A nanobody against an antibiotic biosynthesis monooxygenase

The starting design is a 125-residue nanobody with no reliably predicted position on its target, an antibiotic biosynthesis monooxygenase (or one domain of it) from an Actinomycetes bacterium. All structures and changes in binding described here come from computation, not measurement.

Target: MFALVVRFELRPEAVDDFDSLTSRTLAGIRADEGGTLLYVAARIADAPCSRVFMEIYSDRDAFDTHEQSSHTRRFLAERETMIESYRVEFLEPIDGKFPTW

Starting nanobody: QVQLVESGGGSVQAGGSLRLSCAASGTTLSINLYGWFRQAPGKEREGVAALAKANGTTYYADSVKGRFTVSLDNAKNTVYLQMNSLKPEDTALYYCAASLAWSRYALRPDEYDYWGQGTQVTVSA

In silico complex, binder last:
Amino acid sequence: MFALVVRFELRPEAVDDFDSLTSRTLAGIRADEGGTLLYVAARIADAPCSRVFMEIYSDRDAFDTHEQSSHTRRFLAERETMIESYRVEFLEPIDGKFPTW
Amino acid sequence: QVQLVESGGGSVQAGGSLRLSCAASGTTLSINLYGWFRQAPGKEREGVAALAKANGTTYYADSVKGRFTVSLDNAKNTVYLQMNSLKPEDTALYYCAASLAWSRYALRPDEYDYWGQGTQVTVSA
Repeated sequence: MFALVVRFELRPEAVDDFDSLTSRTLAGIRADEGGTLLYVAARIADAPCSRVFMEIYSDRDAFDTHEQSSHTRRFLAERETMIESYRVEFLEPIDGKFPTW
Repeated sequence: QVQLVESGGGSVQAGGSLRLSCAASGTTLSINLYGWFRQAPGKEREGVAALAKANGTTYYADSVKGRFTVSLDNAKNTVYLQMNSLKPEDTALYYCAASLAWSRYALRPDEYDYWGQGTQVTVSA
């Protein structure tokens, strides 16, 4: 498995636009990405301009496929004006329970 | 915990090409941004090019756009700077840098956590 977490710090005026872009991206992920095992966008308590994405892929090729998709390329292009910074942590899963649906 | 080692510098005539390499070692999975910087004698260090590791997006100073290309070989943890159509003004000590976070200010030196020792590039008229 190939896994990562991303923490975004958003420009305050761009929070709604970022959430909208995220929803449109997730629609493509649900439709097209069989190798994406988990993709969750989350708010952080008491940090209204921050977001965390939790992502798990079956392998590196599945991650590369996600990165090359049209919905992901659009997300990567459009988000640049919406964020101040982000930090990616690449993860090595030790154990877990995955959704069955 | 990240070490950066540059190589590939040297002397070349104007119009020539060089390719710089920067080998990263240590906790390289934490790197989110690579940068190339340069410093000519008597001048401040300036951003030349940068690459976001997660998606491969690149950034360039206006003075090098169309002439320089930054790229990453992720399997080797090596970032490259291909420098074409070199000019005497490109003469400088070139540094590789890495950051643990991506920033919208990718060409600013104060956004970078780790630095190499530098490799000299000299372009003669």

Residues are numbered sequentially along each chain, not by an antibody scheme. Each variant is made from, and compared with, the working design: the best so far, beginning with the starting sequence.

1. The first variant changes N to I at position 55 in CDR2, where no contacts can yet be assigned. It ranks lower. With the polar amide replaced by a branched hydrocarbon, the nanobody still lacks a dependable pose, so there is no structural explanation.

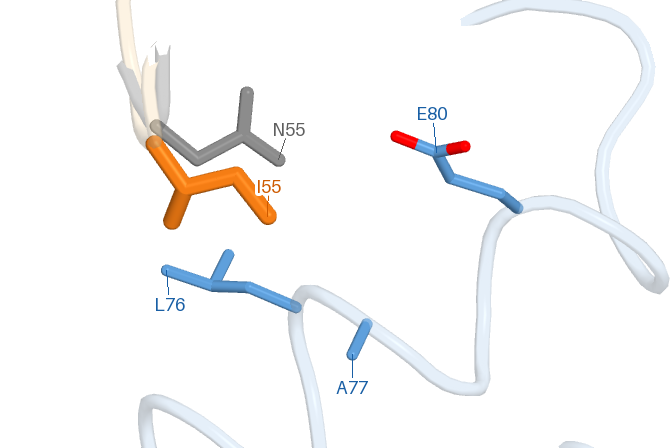
N to I at 55 near target L76, A77 and E80, with the old binder laid onto the new pose; close-ups show old side chains in gray, new ones in orange and target residues in blue. The close-ups each come from a single predicted structure, whose polar contacts are dashed; a bond that most other predictions lack is treated as absent in the text.

2. Next comes W to F at position 102 in CDR3, whose partners are likewise unknown. The variant ranks below the starting design. The smaller aromatic ring leaves the placement unresolved, and W102 stays.

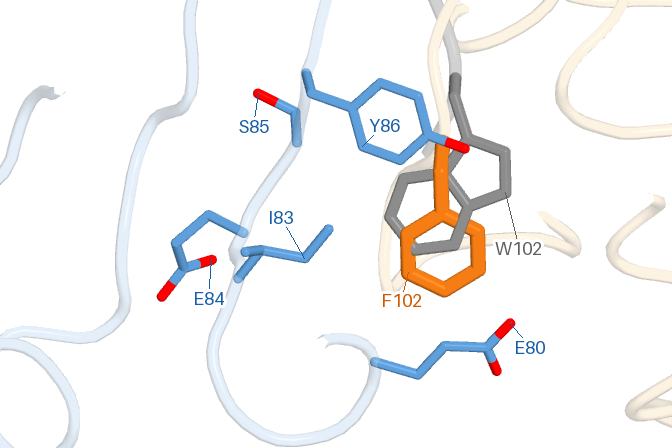
W to F at 102, with target E80, I83, E84, S85 and Y86.

3. Two CDR3 residues without established contacts change together, L to W at position 100 and S to A at position 103. This pair ranks lower. No convincing pose emerges, and the effects of the two substitutions cannot be separated.

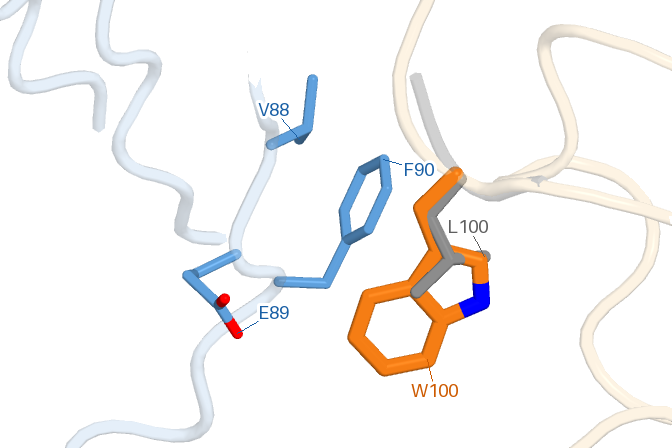
L to W at 100 near target V88, E89 and F90, with the old binder laid onto the new pose.

4. Also in CDR3, Y to R at position 105 replaces an aromatic residue that has no assigned partner. The variant ranks higher and becomes the working design. A credible pose appears, with the binder's R105 forming a salt bridge to the target's E84. A positive charge facing this acidic strand residue plausibly helps settle the loop.

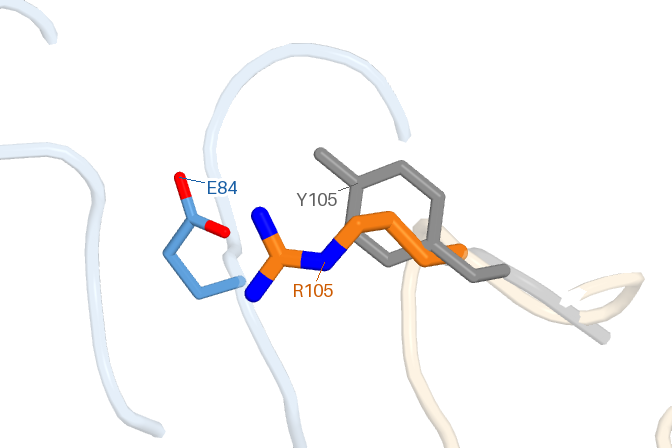
Y to R at 105, with target E84.

5. In CDR1, N32 lies against the target's V88 and hydrogen-bonds to its backbone. Changing N to D at position 32 gives a lower-ranking variant. The pose becomes uncertain again, perhaps because a charged carboxylate is costly to bury against valine and cannot donate a hydrogen bond as an amide can.

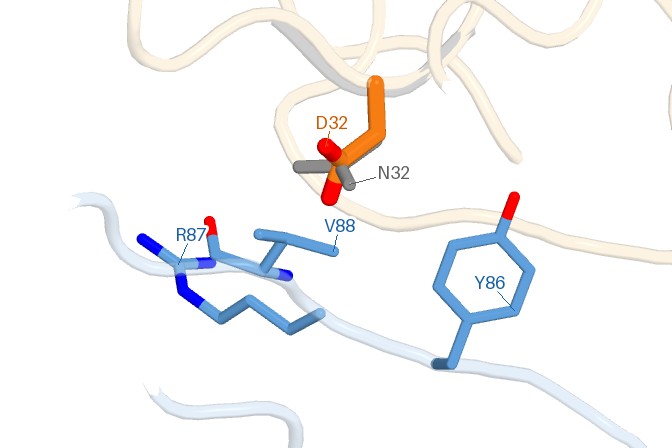
N to D at 32 near target Y86, R87 and V88, with the variant laid onto the earlier design's pose.

6. The same contact with target V88 is probed by N to Q at position 32. This variant ranks higher and is carried forward. Q32 gives up the backbone hydrogen bond but rests on both Y86 and V88 of the target. The binder's L29 gains contact with target F90, and its W102 with target E84, while its L100 stops packing against target R87. A longer, still neutral side chain seems to fit this strand better.

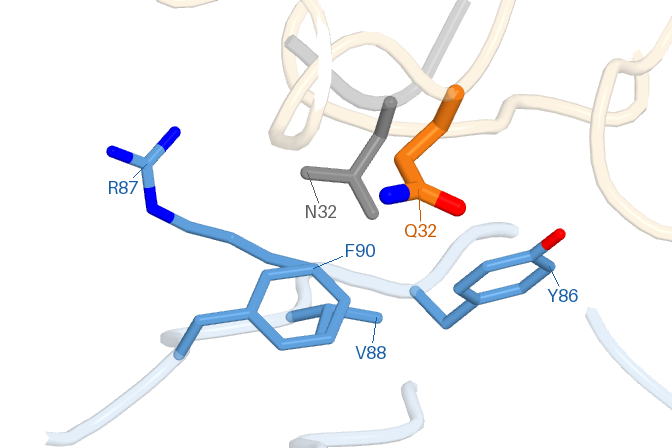
N to Q at 32, with target Y86, R87, V88 and F90.

7. S to G at position 30 removes a CDR1 side chain that only grazes the target's F90. The ranking is essentially unchanged, and the working design keeps serine. Glycine makes the same faint contact, suggesting that the hydroxyl contributes little.

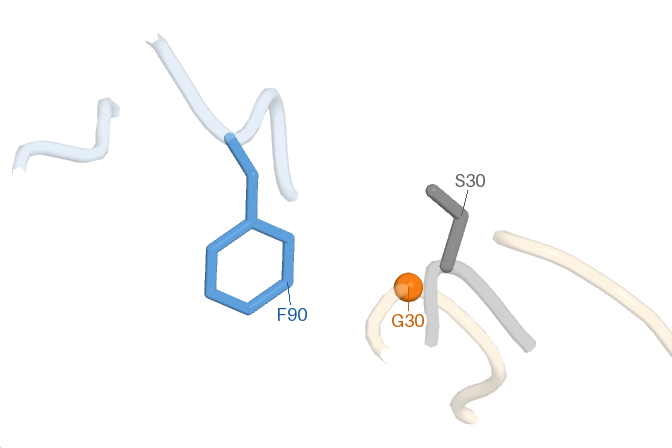
S to G at 30, with target F90.

8. This variant combines L to M at position 29 with Q to V at position 32. In the working design, L29 sits on target F90, and Q32 on target Y86 and V88. The combination ranks lower. M29 reaches the target's F2 and R60 as well as F90, and V32 keeps both of glutamine's partners. The contacts do not explain the drop, but they show that touching more of the target need not help.

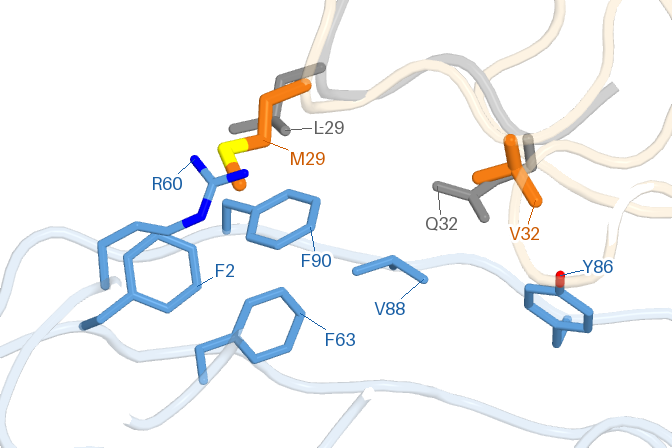
L to M at 29 and Q to V at 32, with target F2, R60, F63, Y86, V88 and F90.

9. In CDR3, A to I at position 101 accompanies W to G at position 102. A101 leans on target R87, while W102 spreads over target E80, I83, E84, S85 and Y86 and forms a backbone-to-backbone hydrogen bond with Y86. The result ranks lower. G102 keeps only that bond, and I101 merely brushes target S85, Y86 and R87. The binder's N55 picks up contacts with target L76 and E80, apparently too little to offset the packing lost in CDR3.

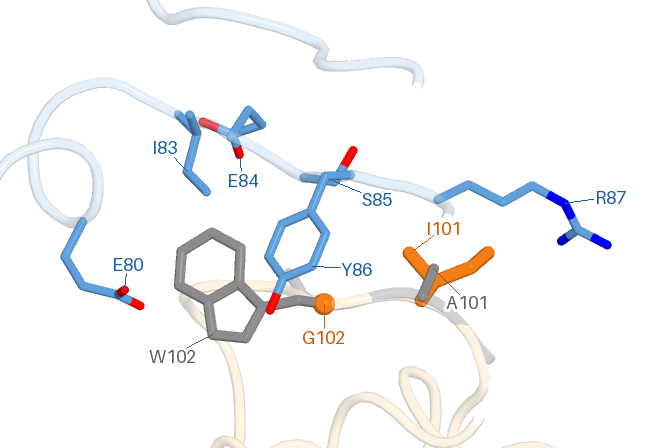
W to G at 102 and A to I at 101, with target E80, I83, E84, S85, Y86 and R87.

10. W to L at position 102 puts an aliphatic side chain on the same broad patch of the target. The variant ranks far lower. It no longer has a trustworthy pose, which suggests that hydrophobicity alone cannot replace the large, flat indole. Why leucine loses the pose when the preceding glycine variant keeps it is unclear.

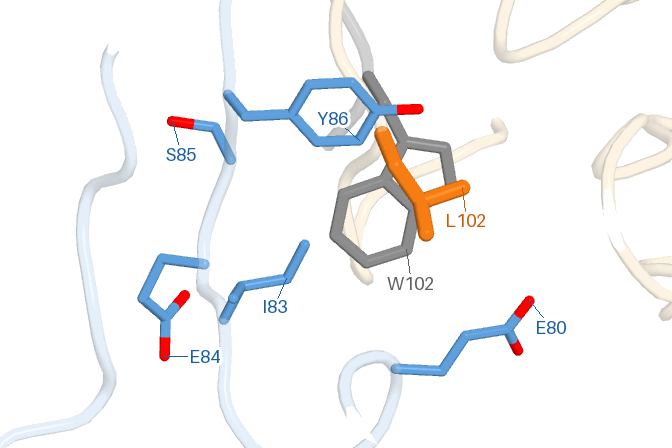
W to L at 102, with target E80, I83, E84, S85 and Y86.

11. A54 in CDR2 lightly touches the target's L76, R79 and Y86. With A to L at position 54, the design ranks lower. Leucine only skims target R79 and Y86. The binder's R104 gains a hydrogen bond to the backbone of target I83, but its Y59 loses a hydrogen bond to target E80, and its W102 loses packing there. The added bulk may nudge the binder away from E80.

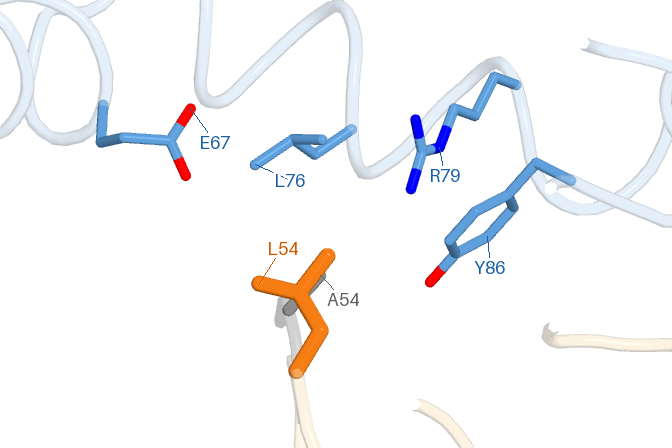
A to L at 54, with target E67, L76, R79 and Y86.

12. N to S at position 55 shortens a residue that hydrogen-bonds to the backbone of target L76. Ranking higher, this variant becomes the working design. S55 bonds to the target's E80 instead, and the binder's T57 gains a hydrogen bond to E80 too. Small hydroxyl donors appear well suited to this helix glutamate, to which the isoleucine tried earlier could offer no side-chain hydrogen bond.

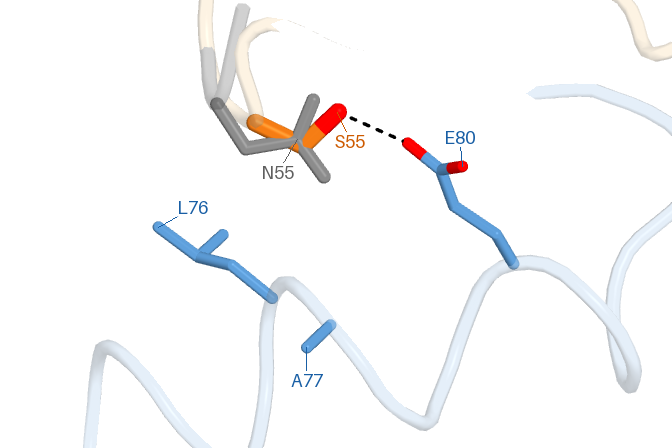
N to S at 55, with target L76, A77 and E80.

13. W to G at position 102 is now made alone, removing the ring that covers target E80 and I83 through Y86. It ranks lower. The backbone bond to target Y86 survives and the binder's S55 settles against target E80, but the ring's packing is gone, as is the bond from binder T57 to E80. Losing the tryptophan side chain is thus enough to weaken predicted binding.

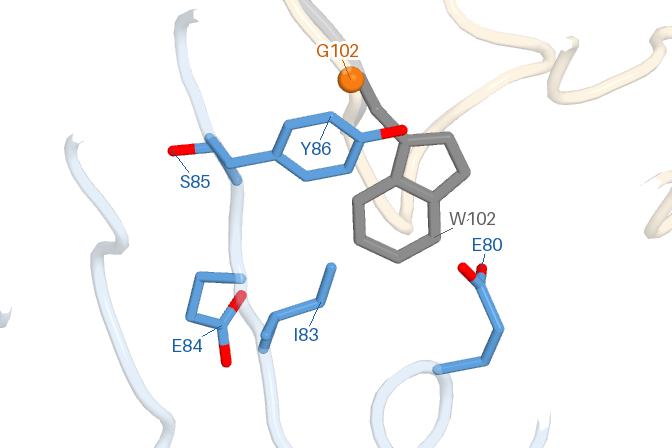
W to G at 102, with target E80, I83, E84, S85 and Y86.

14. S to R at position 30 is paired with L to E at position 100. Both old residues are peripheral, S30 just reaching target F90 and L100 just reaching target R87 and V88. The pair ranks higher, and both substitutions are kept. R30 forms a salt bridge with the target's E89, E100 only grazes its Y86 and R87, and the binder's L29 loses a contact with target F2. The salt bridge is an attractive explanation, but neither substitution is tested alone.

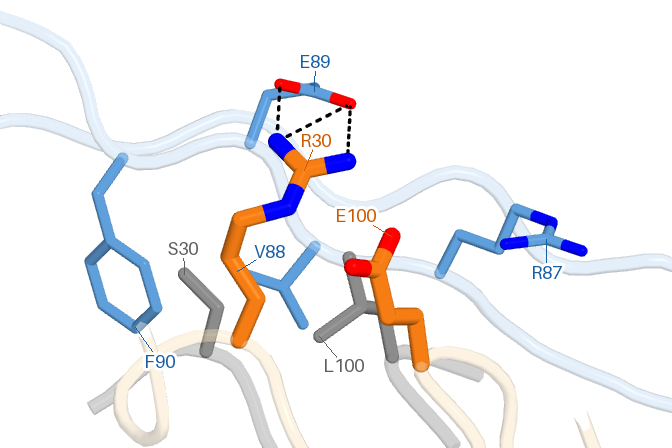
S to R at 30 and L to E at 100, with target R87, V88, E89 and F90.

15. On this new background, W to G at position 102 again removes the side chain lying across target E80 and I83 through Y86. The variant ranks below the working design. The backbone bond to target Y86 persists, binder L29 regains target F2, and binder A54 and S55 meet target L76. However, binder T57 loses its bond to target E80, and binder A101 its packing on target R87. The scattered gains seem a poor exchange for the indole.

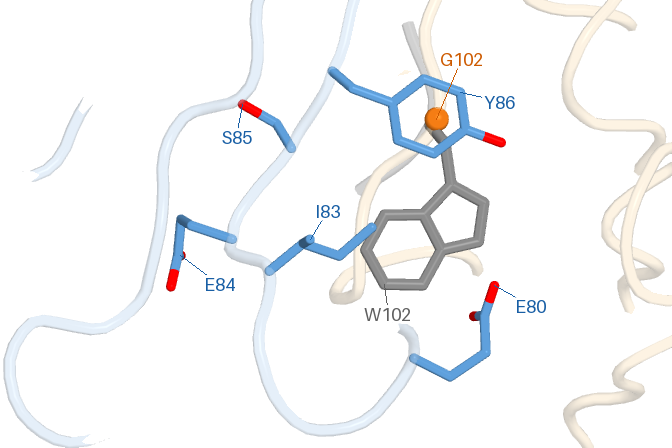
W to G at 102, with target E80, I83, E84, S85 and Y86.

16. T to H at position 57 alters a CDR2 residue that both presses against and hydrogen-bonds to target E80. The variant ranks about level with the working design and is not adopted. Histidine preserves both interactions, although the binder's W102 loses packing on target E84. The position seems to tolerate different polar side chains.

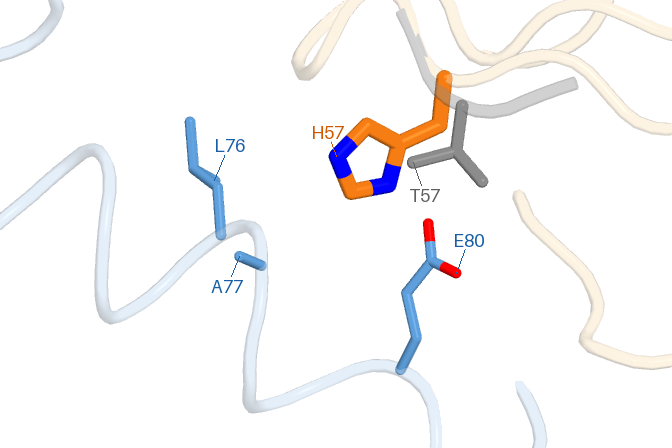
T to H at 57, with target L76, A77 and E80.

17. L to Y at position 29 comes with T to N at position 57. L29 rests on target F90, while T57 touches and hydrogen-bonds to target E80. Together they rank higher and enter the working design. Y29 and N57 make the same contacts as their predecessors, so the gain has no evident source. An aromatic ring against F90 or a better-placed donor at E80 could each contribute.

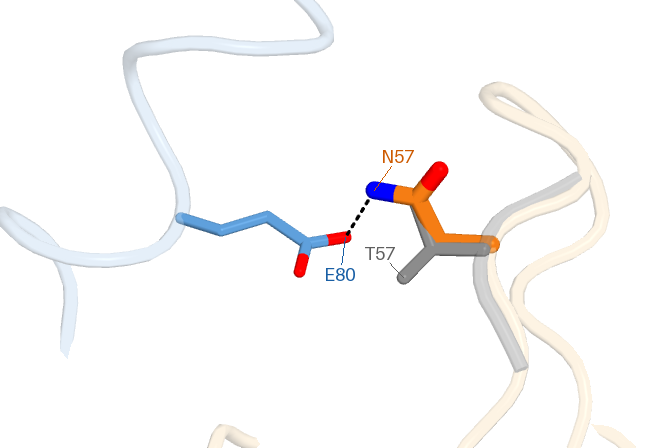
T to N at 57, with target E80.

The variant from step 17 is the best overall, ranking far higher than the start and having a confidently predicted interface. It carries Y29, R30, Q32, S55, N57, E100 and R105.

Final nanobody: QVQLVESGGGSVQAGGSLRLSCAASGTTYRIQLYGWFRQAPGKEREGVAALAKASGNTYYADSVKGRFTVSLDNAKNTVYLQMNSLKPEDTALYYCAASEAWSRRALRPDEYDYWGQGTQVTVSA

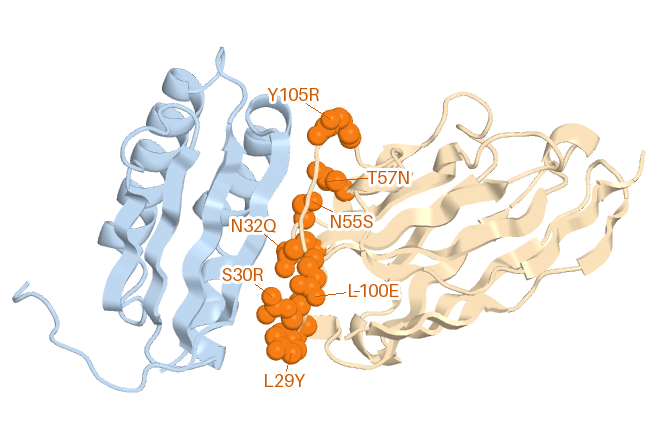
The final complex, with the target in pale blue, the binder in pale orange and side chains that differ from the start as orange spheres.

The predictions favor a binder that follows the target's strand from E84 to F90 and also holds the helix residue E80. At the center, they favor tryptophan at binder position 102, covering target E80 and I83 through Y86 while its backbone pairs with Y86. Along the strand, the binder's small A101 meets target R87, its neutral Q32 meets Y86 and V88, and its aromatic Y29 meets F90. Target E80 suits polar hydrogen-bond donors, supplied by binder N57 and Y59, with serine preferred nearby at position 55.

The strand's glutamates are matched by arginines. Binder R30 pairs with target E89, and binder R104 forms a salt bridge and a backbone hydrogen bond with target E84, despite lying close to the like charge of target R11. Arginine at binder position 105 is also favored, having first brought a credible pose, although in the final model the bridge to E84 belongs to R104.

On the binder, the predictions argue against shrinking W102, placing aspartate at position 32, or putting bulky hydrophobic residues at positions 54 and 55. They also caution against trading the central packing and the hydrogen bonds to target E80 for extra contacts at the edges.